Engineer: A lone tryptophan sits among the aromatic side chains of this site, on a DUF2787 domain-containing protein from Alteromonadales.

The target sequence is: MTIQINTEGLSVPVSKSFVGLLTSSLMKNNAIIDGVDEPNQSDVTANVNSITFNFRSPDYSAENGGYYPVEINIERQGDTWQLCYITDFAYVGSGYFTELAKNTDFDFTHDEFQSVLGIDRLSEAAEFYLIWEANFLEYAVNFEVFELSITHHD

The starting minibinder is: PNYSMSDDELRTALRDHGFPAEDIDEAVEAVRAFLDSTDPFARSDTEADARSHVDAAIELLRSFLERR

Structure prediction before any mutation:
């Protein structure tokens, strides 16, 4: 699957390194799928309109803490793909009543940033996004703390 | 290593951002909650990083309050 993710005009400064992680991960994933003697890559992606990336640390738990899981979604728009959201999740609660819930959400589709502070325009989070992204990339690329799962949708 | 600001440093930063005295205690609580909730994706290796995180959190808090 050849994929171009458009980041022009986004309300927060998504880096080339961030996009590169997504595209290289997808190319590796599609190569594995195609390696079972399937037709060319254009046939594999013909009905794919949404792709979700799930970065999860196997060591993360409510008891031990660790690196929050991250979900990223892109959707097809013509010949390119658009970034829809970047979300991390954290356990909330205590004792027997812990659950995994949305924690920090950069929503490009609705132009919103959500956190424990509340909901704001996404552009207001631009400075924080730079901090968040740099740490995420350090963990995902340099420390390799996450296992990646990719899901394709119609 | 993880560098973080004390509550006194947060109060000073909030005053520098123009928060009135009567709002500082609640603002410190809100900024602290945000910083705590975003660790590890907001971890600080230096004092400069910690200051940047606090400034970003205060900007978000100000924007939220002005929107209301």
């Amino acid at each position: 699957m050849t994929i171009q993710i458009n980041t022009e005009g986004l309300s927060v400064p998504v880096s080339k390194s961030f996009v590169g992680l997504l595209t290289s991960s997808l190319m590796k994933n599609n190569a594995i799928i195609d390696g079972v003697d399937e037709p060319n890559q254009s046939d594999v992606t013909a009905n794919v309109n949404s792709i979700t990336f799930n970065f999860r640390s196997p060591d993360y738990s409510a008891e031990n803490g660790g690196y929050y899981p991250v979900e990223i979604n892109i959707e097809r728009q013509g010949d390119t793909w658009q970034l829809c959201y970047i979300t991390d999740f954290a356990y909330v609660g205590s004792g027997y009543f812990t659950e995994l819930a949305k924690n920090t959400d950069f929503d490009f589709t609705h132009d919103e940033f959500q956190s424990v502070l509340g909901i704001d325009r996404l552009s207001e989070a631009a400075e924080f996004y730079l901090i968040w992204e740099a740490n995420f990339l350090e963990y995902a690329v340099n420390f390799e703390v996450f296992e990646l799962s990719i899901t394709h949708h119609d | 290593p993880n560098y973080s600001m004390s509550d006194d440093e947060l109060r000073t930063a909030l005053r520098d951002h123009g928060f009135p005295a009567e709002d500082i205690d609640e603002a410190v609580e809100a900024v602290r909650a945000f910083l705590d909730s975003t660790d590890p994706f907001a971890r600080s290796d230096t004092e400069a990083d910690a200051r940047s995180h606090v400034d970003a959190a205060i900007e978000l808090l100000r924007s939220f309050l002005e929107r209301r």

How does the binder meet that tryptophan?

Analyst: Its loop residue Phe41 rests against it, at target position Trp132, while the binder's second and third helices cover the surface around target Leu117 and Phe128. All structures and outcomes here are computed, and none is measured. Each design is compared with the incumbent, the best so far, initially the starting sequence.

Engineer: Binder Arg43, in the loop, grazes target Asn135 and Tyr139. What is the expected affinity change for R43E?

Analyst: None to speak of, so the incumbent stays. Glu43 makes no steady contact, and charge probably matters little at this fringe.

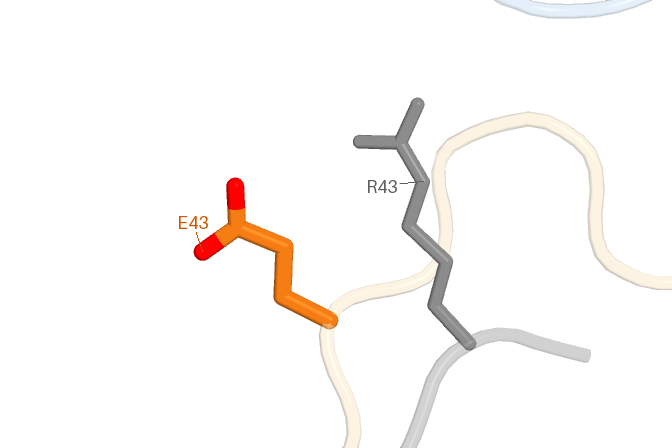
R43E, with no target residue near enough to draw; close-ups show the old side chain gray, the new orange and target residues blue. Throughout, dashed lines are the polar contacts of just the one model drawn; only those that persist from model to model count as bonds in the text.

Engineer: Ala30, in the binder's second helix, just brushes target Leu117. What does A30F do to the strength of the complex?

Analyst: It weakens it greatly in the prediction, leaving no reliable pose. There may be no room for a ring here.

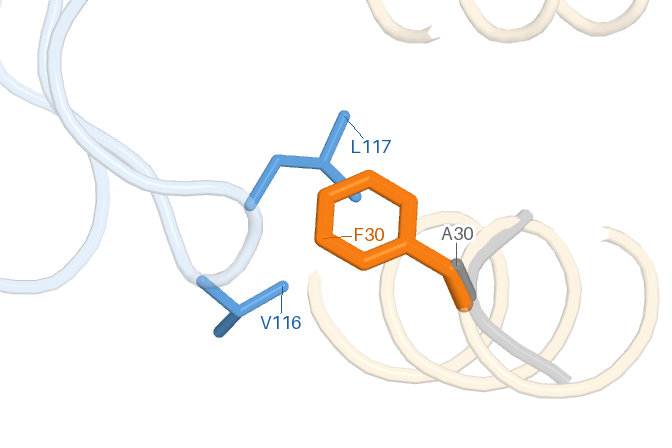
A30F beside target Val116 and Leu117.

Engineer: Binder Pro40, in the loop, lies against target Tyr67, Tyr68 and Tyr139, and its backbone hydrogen-bonds to Tyr139. Would P40V hurt binding?

Analyst: Yes, it's predicted to hurt badly. Val40 holds no steady contact, and neighboring Phe41 loses target Tyr68 and Val70. Proline's rigid ring likely shapes the loop for these tyrosines.

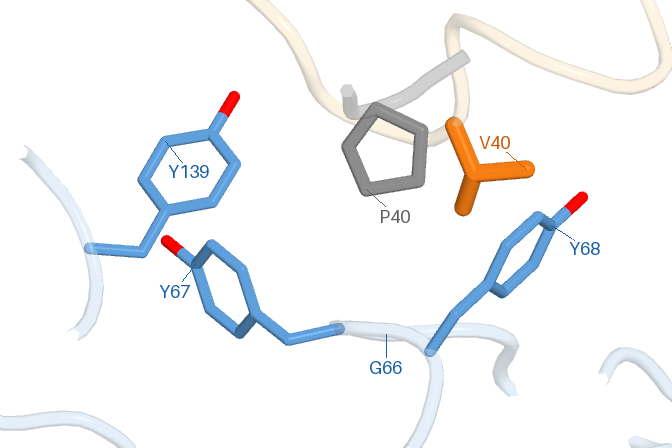
P40V with target Tyr67, Tyr68 and Tyr139.

Engineer: Ser63, in the binder's third helix, hydrogen-bonds to target Asp120 and touches Glu124. What affinity change is expected for S63K?

Analyst: A decrease. Lys63 forms a salt bridge with Glu124 but gives up the Asp120 bond. A short hydroxyl side chain seems to suit this spot better.

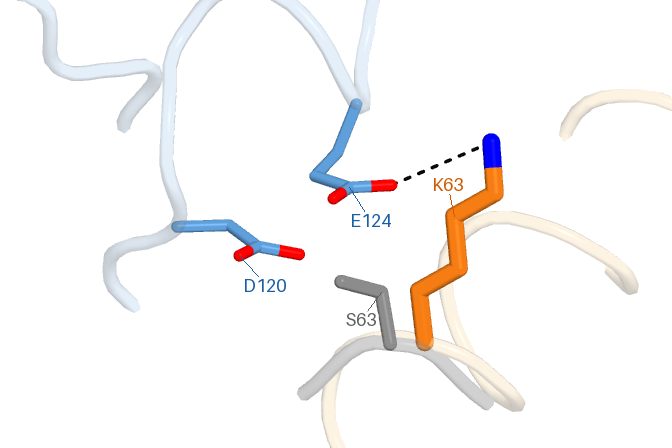
S63K with target Asp120 and Glu124.

Engineer: Leu60, on that same helix, nestles against target Phe113, Glu124 and Ala125. What does L60W do to the complex?

Analyst: It sharply weakens predicted binding, and no convincing pose emerges. Tryptophan is probably too bulky for a space that fits leucine.

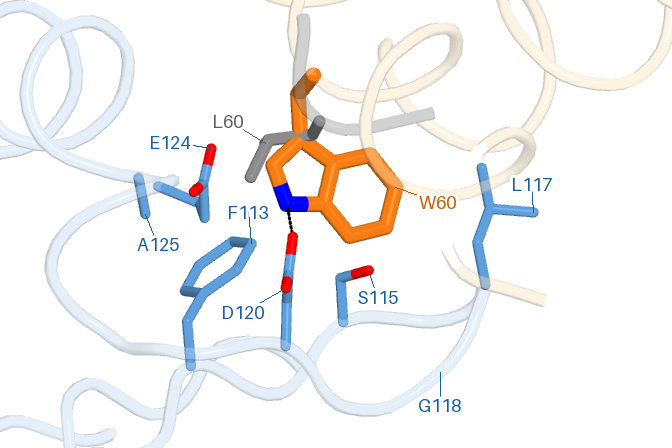
L60W with target Phe113, Glu124, Ala125 and nearby residues.

Engineer: Next door, binder Leu61 leans on target Leu117. Would L61I hurt how the binder sticks?

Analyst: Yes, it's predicted to hurt. Ile61 still touches Leu117, so the contacts don't explain it. Isoleucine's branching near the backbone may suit the helix less well.

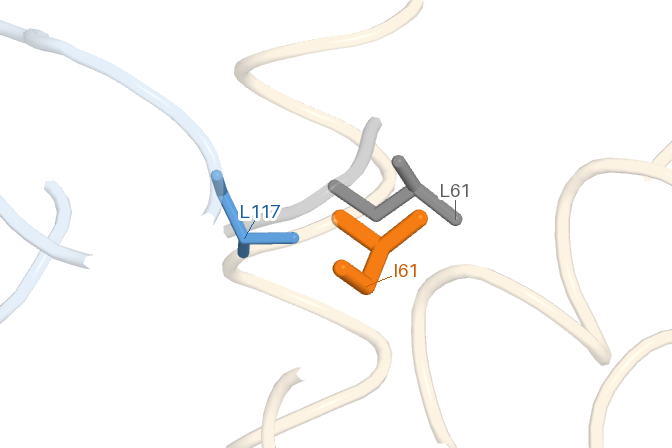
L61I beside target Leu117.

Engineer: Back to the binder's loop and Arg43, at the edge of target Asn135 and Tyr139. What is the expected change for R43S?

Analyst: Essentially none. Ser43 only skims Tyr139. With positive, negative and neutral residues faring alike, this side chain seems to contribute little, and the incumbent keeps arginine.

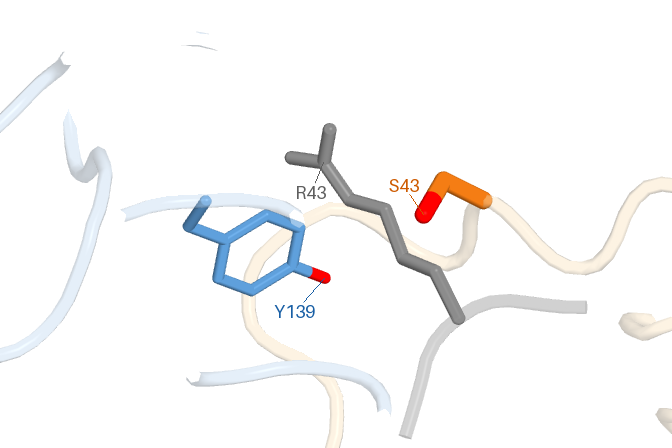
R43S near target Tyr139.

Engineer: Phe34, in the binder's second helix, contacts target Phe113, Ser115, Val116, Leu117 and Phe128. What does F34E do to the strength of the complex?

Analyst: It's modelled as far weaker, with no trustworthy pose. Burying a charge in this largely greasy patch is probably costly.

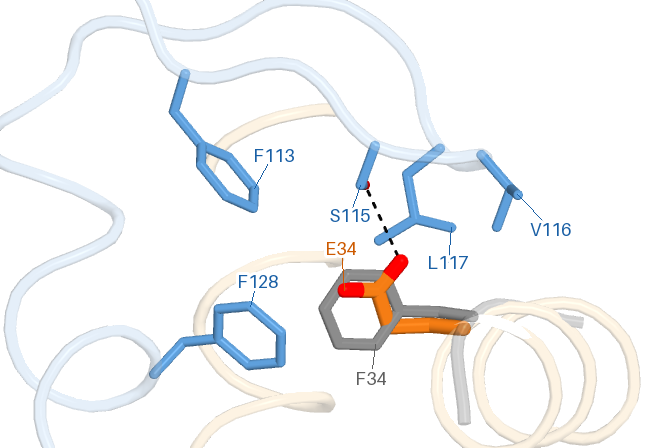
F34E with target Phe113, Ser115, Val116, Leu117 and Phe128.

Engineer: A turn along, binder Thr38 rests on target Phe128. Would T38G hurt?

Analyst: Yes, predicted binding drops. Gly38 has no lasting contact, although binder Ala42 now reaches Phe128. Glycine removes the packing surface and may also loosen the helix.

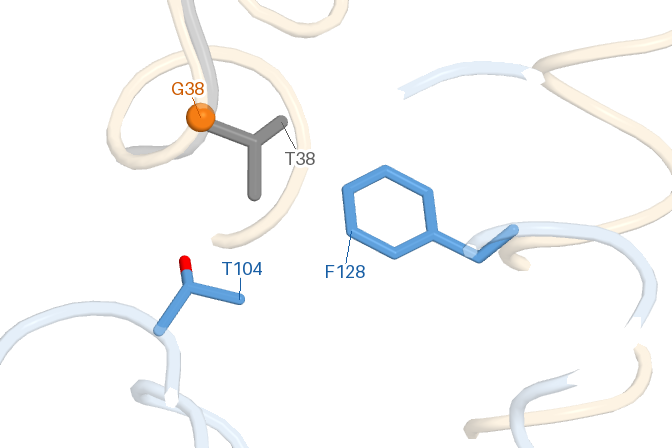
T38G with target Thr104 and Phe128.

Engineer: Take binder Leu60 again, against target Phe113, Glu124 and Ala125. What affinity change is expected for L60A?

Analyst: A large decrease, with no dependable placement of the binder. Alanine presumably leaves a cavity. Taken with tryptophan, that suggests a narrow size requirement.

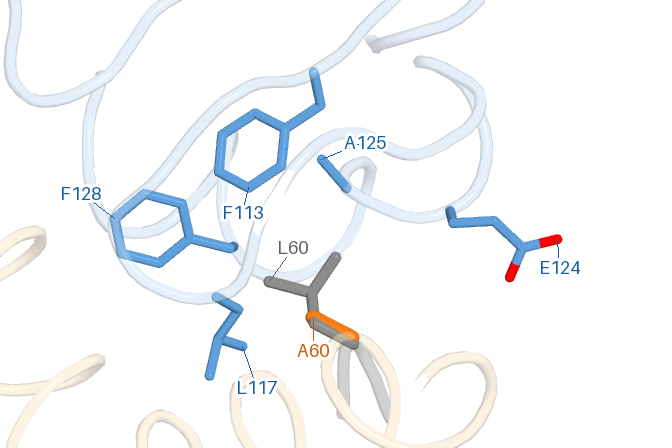
L60A with target Phe113, Leu117, Glu124, Ala125 and Phe128.

Engineer: The binder's loop residue Phe41 touches target Tyr68, Val70, Asp88, Trp132, Phe136, Tyr139 and Phe146, with a backbone hydrogen bond to Asn135. What does F41H do to the complex?

Analyst: Nothing notable to its predicted strength, so the incumbent stands. His41 leaves that pocket, settles against target Gly66 and Tyr67, and hydrogen-bonds to the Gly66 backbone. This alternative seat may compensate, so extensive contact needn't make a residue irreplaceable.

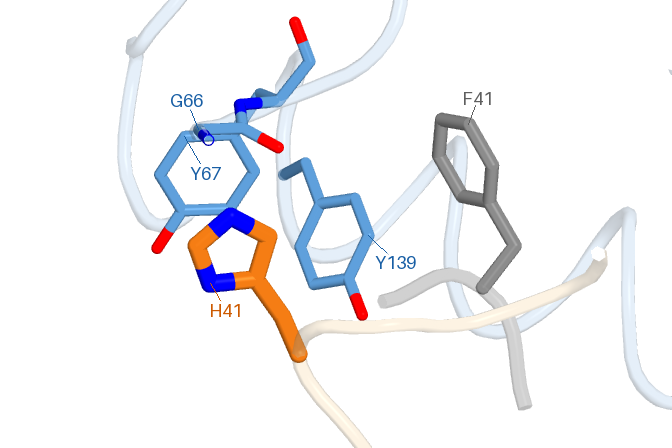
F41H with target Gly66, Tyr67 and Tyr139.

Engineer: Would F34W hurt, replacing the binder ring that sits between target Phe113, Leu117 and Phe128?

Analyst: Yes, severely by prediction, and no credible pose remains. Being aromatic apparently isn't enough, as the larger ring probably overfills the patch.

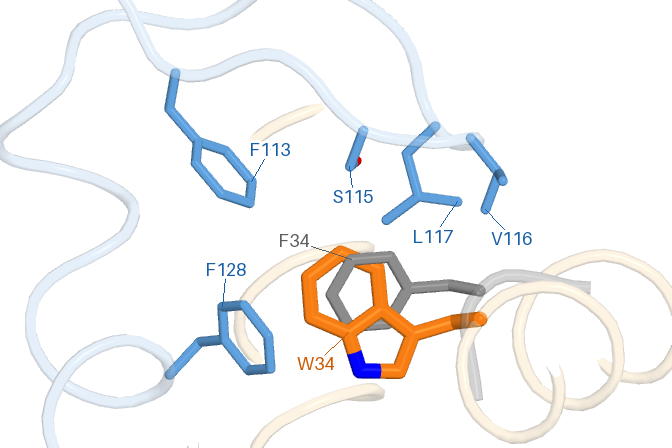
F34W with target Phe113, Ser115, Val116, Leu117 and Phe128.

Engineer: And what is the expected affinity change for F34Q, replacing that same phenylalanine?

Analyst: A decrease, though milder than with glutamate or tryptophan. Gln34 hydrogen-bonds to target Ser115 and keeps Val116 and Leu117, but loses Phe113 and Phe128. A neutral amide seems to fit without making up for the aromatic packing.

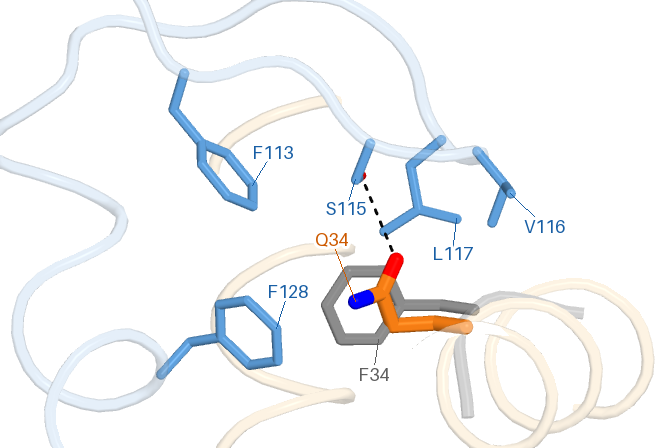
F34Q with target Phe113, Ser115, Val116, Leu117 and Phe128.

Engineer: What does P40E do to the complex, replacing the binder's proline among target Tyr67, Tyr68 and Tyr139?

Analyst: It weakens it greatly in the model, and the pose becomes uncertain. Like valine, glutamate lacks the ring that probably holds the loop in shape.

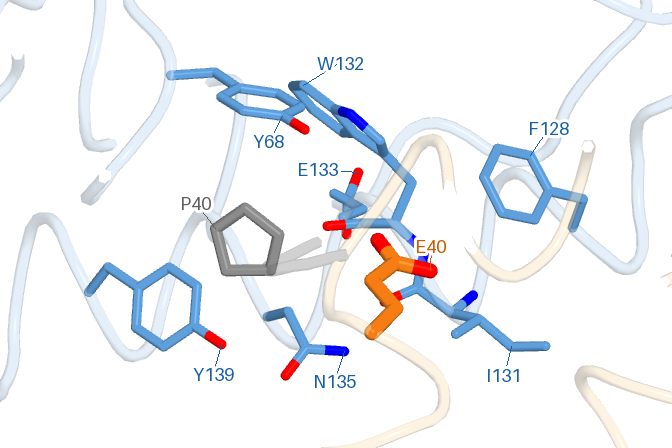
P40E with target Tyr68, Trp132, Tyr139 and nearby residues.

Engineer: Binder Ala42, also in the loop, makes only glancing contact with target Phe128, Ile131 and Asn135. Would A42M hurt binding?

Analyst: No, it's predicted to help, actually. Met42 packs against Phe128 and Ile131, while binder Phe41 adds packing with target Asn135 and loses Phe146. The flexible, nonpolar chain likely covers surface that alanine can scarcely reach. This design becomes the incumbent.

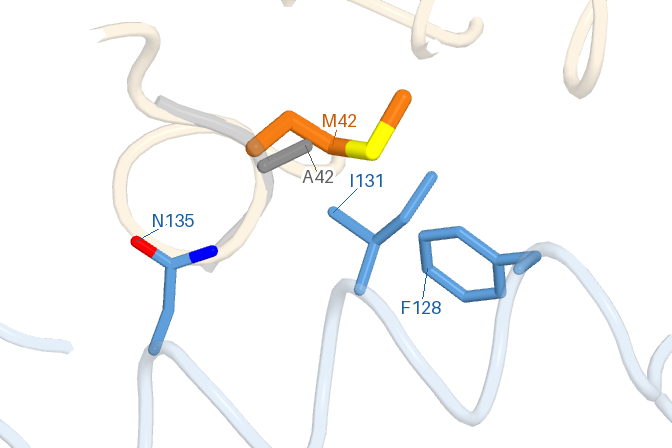
A42M with target Phe128, Ile131 and Asn135.

Engineer: Glu59, in the binder's third helix, has no steady target contact. With Met42 in place, what is the expected affinity change for E59K?

Analyst: An increase. Lys59 forms a salt bridge with target Glu127, plausibly turning an unfavorable charge near an acidic surface into an attractive one. The incumbent now carries both substitutions.

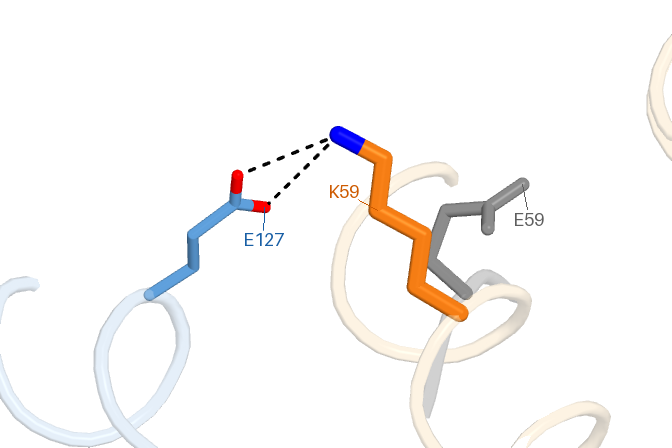
E59K with target Glu127.

Engineer: In that incumbent, binder Ser63 hydrogen-bonds to target Asp120 and Glu124. What does S63P do to the strength of the complex?

Analyst: It weakens it, according to the prediction. Pro63 makes neither bond and only grazes Asp120. As with lysine, losing the hydroxyl probably matters, and proline may also distort the helix.

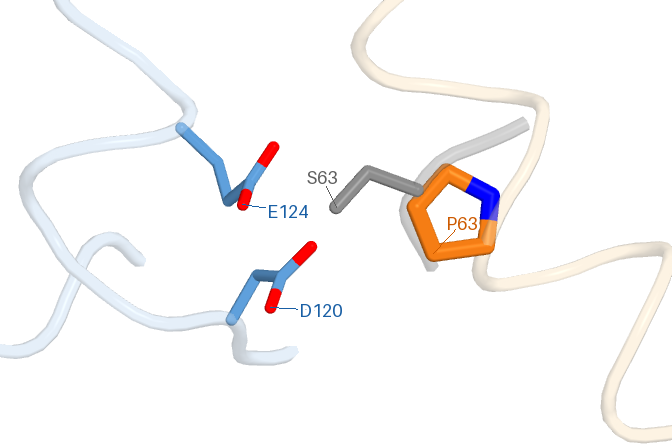
S63P with target Asp120 and Glu124.

Engineer: Which design is best overall?

Analyst: The one with A42M and E59K, which is predicted to bind better than the start and has a confidently modelled interface.

Its sequence is: PNYSMSDDELRTALRDHGFPAEDIDEAVEAVRAFLDSTDPFMRSDTEADARSHVDAAIKLLRSFLERR

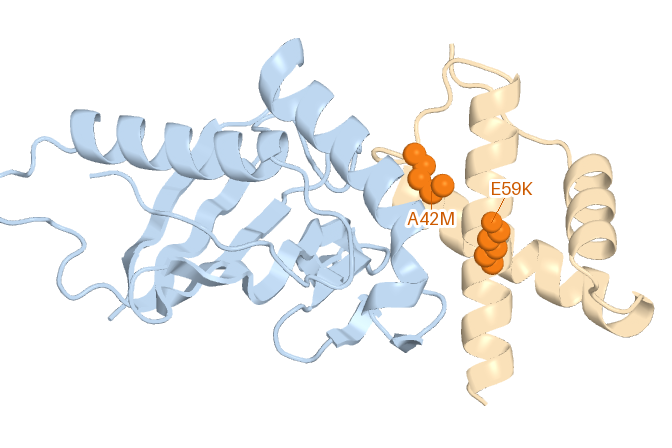
The final complex, with the target pale blue, the binder pale orange and the changed side chains as orange spheres.

Engineer: So what does this target want from a binder?

Analyst: The predictions favor closely fitted nonpolar side chains over target Phe113, Leu117 and Phe128: phenylalanine at binder position 34, leucine at 60 and 61, and threonine rather than glycine at 38. In the loop, they favor proline at 40 beside the target's tyrosines and methionine at 42, reaching Phe128 and Ile131. Binder Phe41 occupies the pocket by target Trp132, though histidine does about as well from a different seat, and position 43 is tolerant.

Along the target's acidic edge, they favor lysine at binder position 59 for Glu127 and serine at 63 for Asp120 and Glu124, with binder Arg67 also pairing with Asp120. Positive charge needs the right placement, since lysine at 63 is predicted to weaken binding despite its salt bridge. The predictions also argue against large rings at 30 or 60, tryptophan or polar residues at 34, alanine at 60, isoleucine at 61 and proline at 63.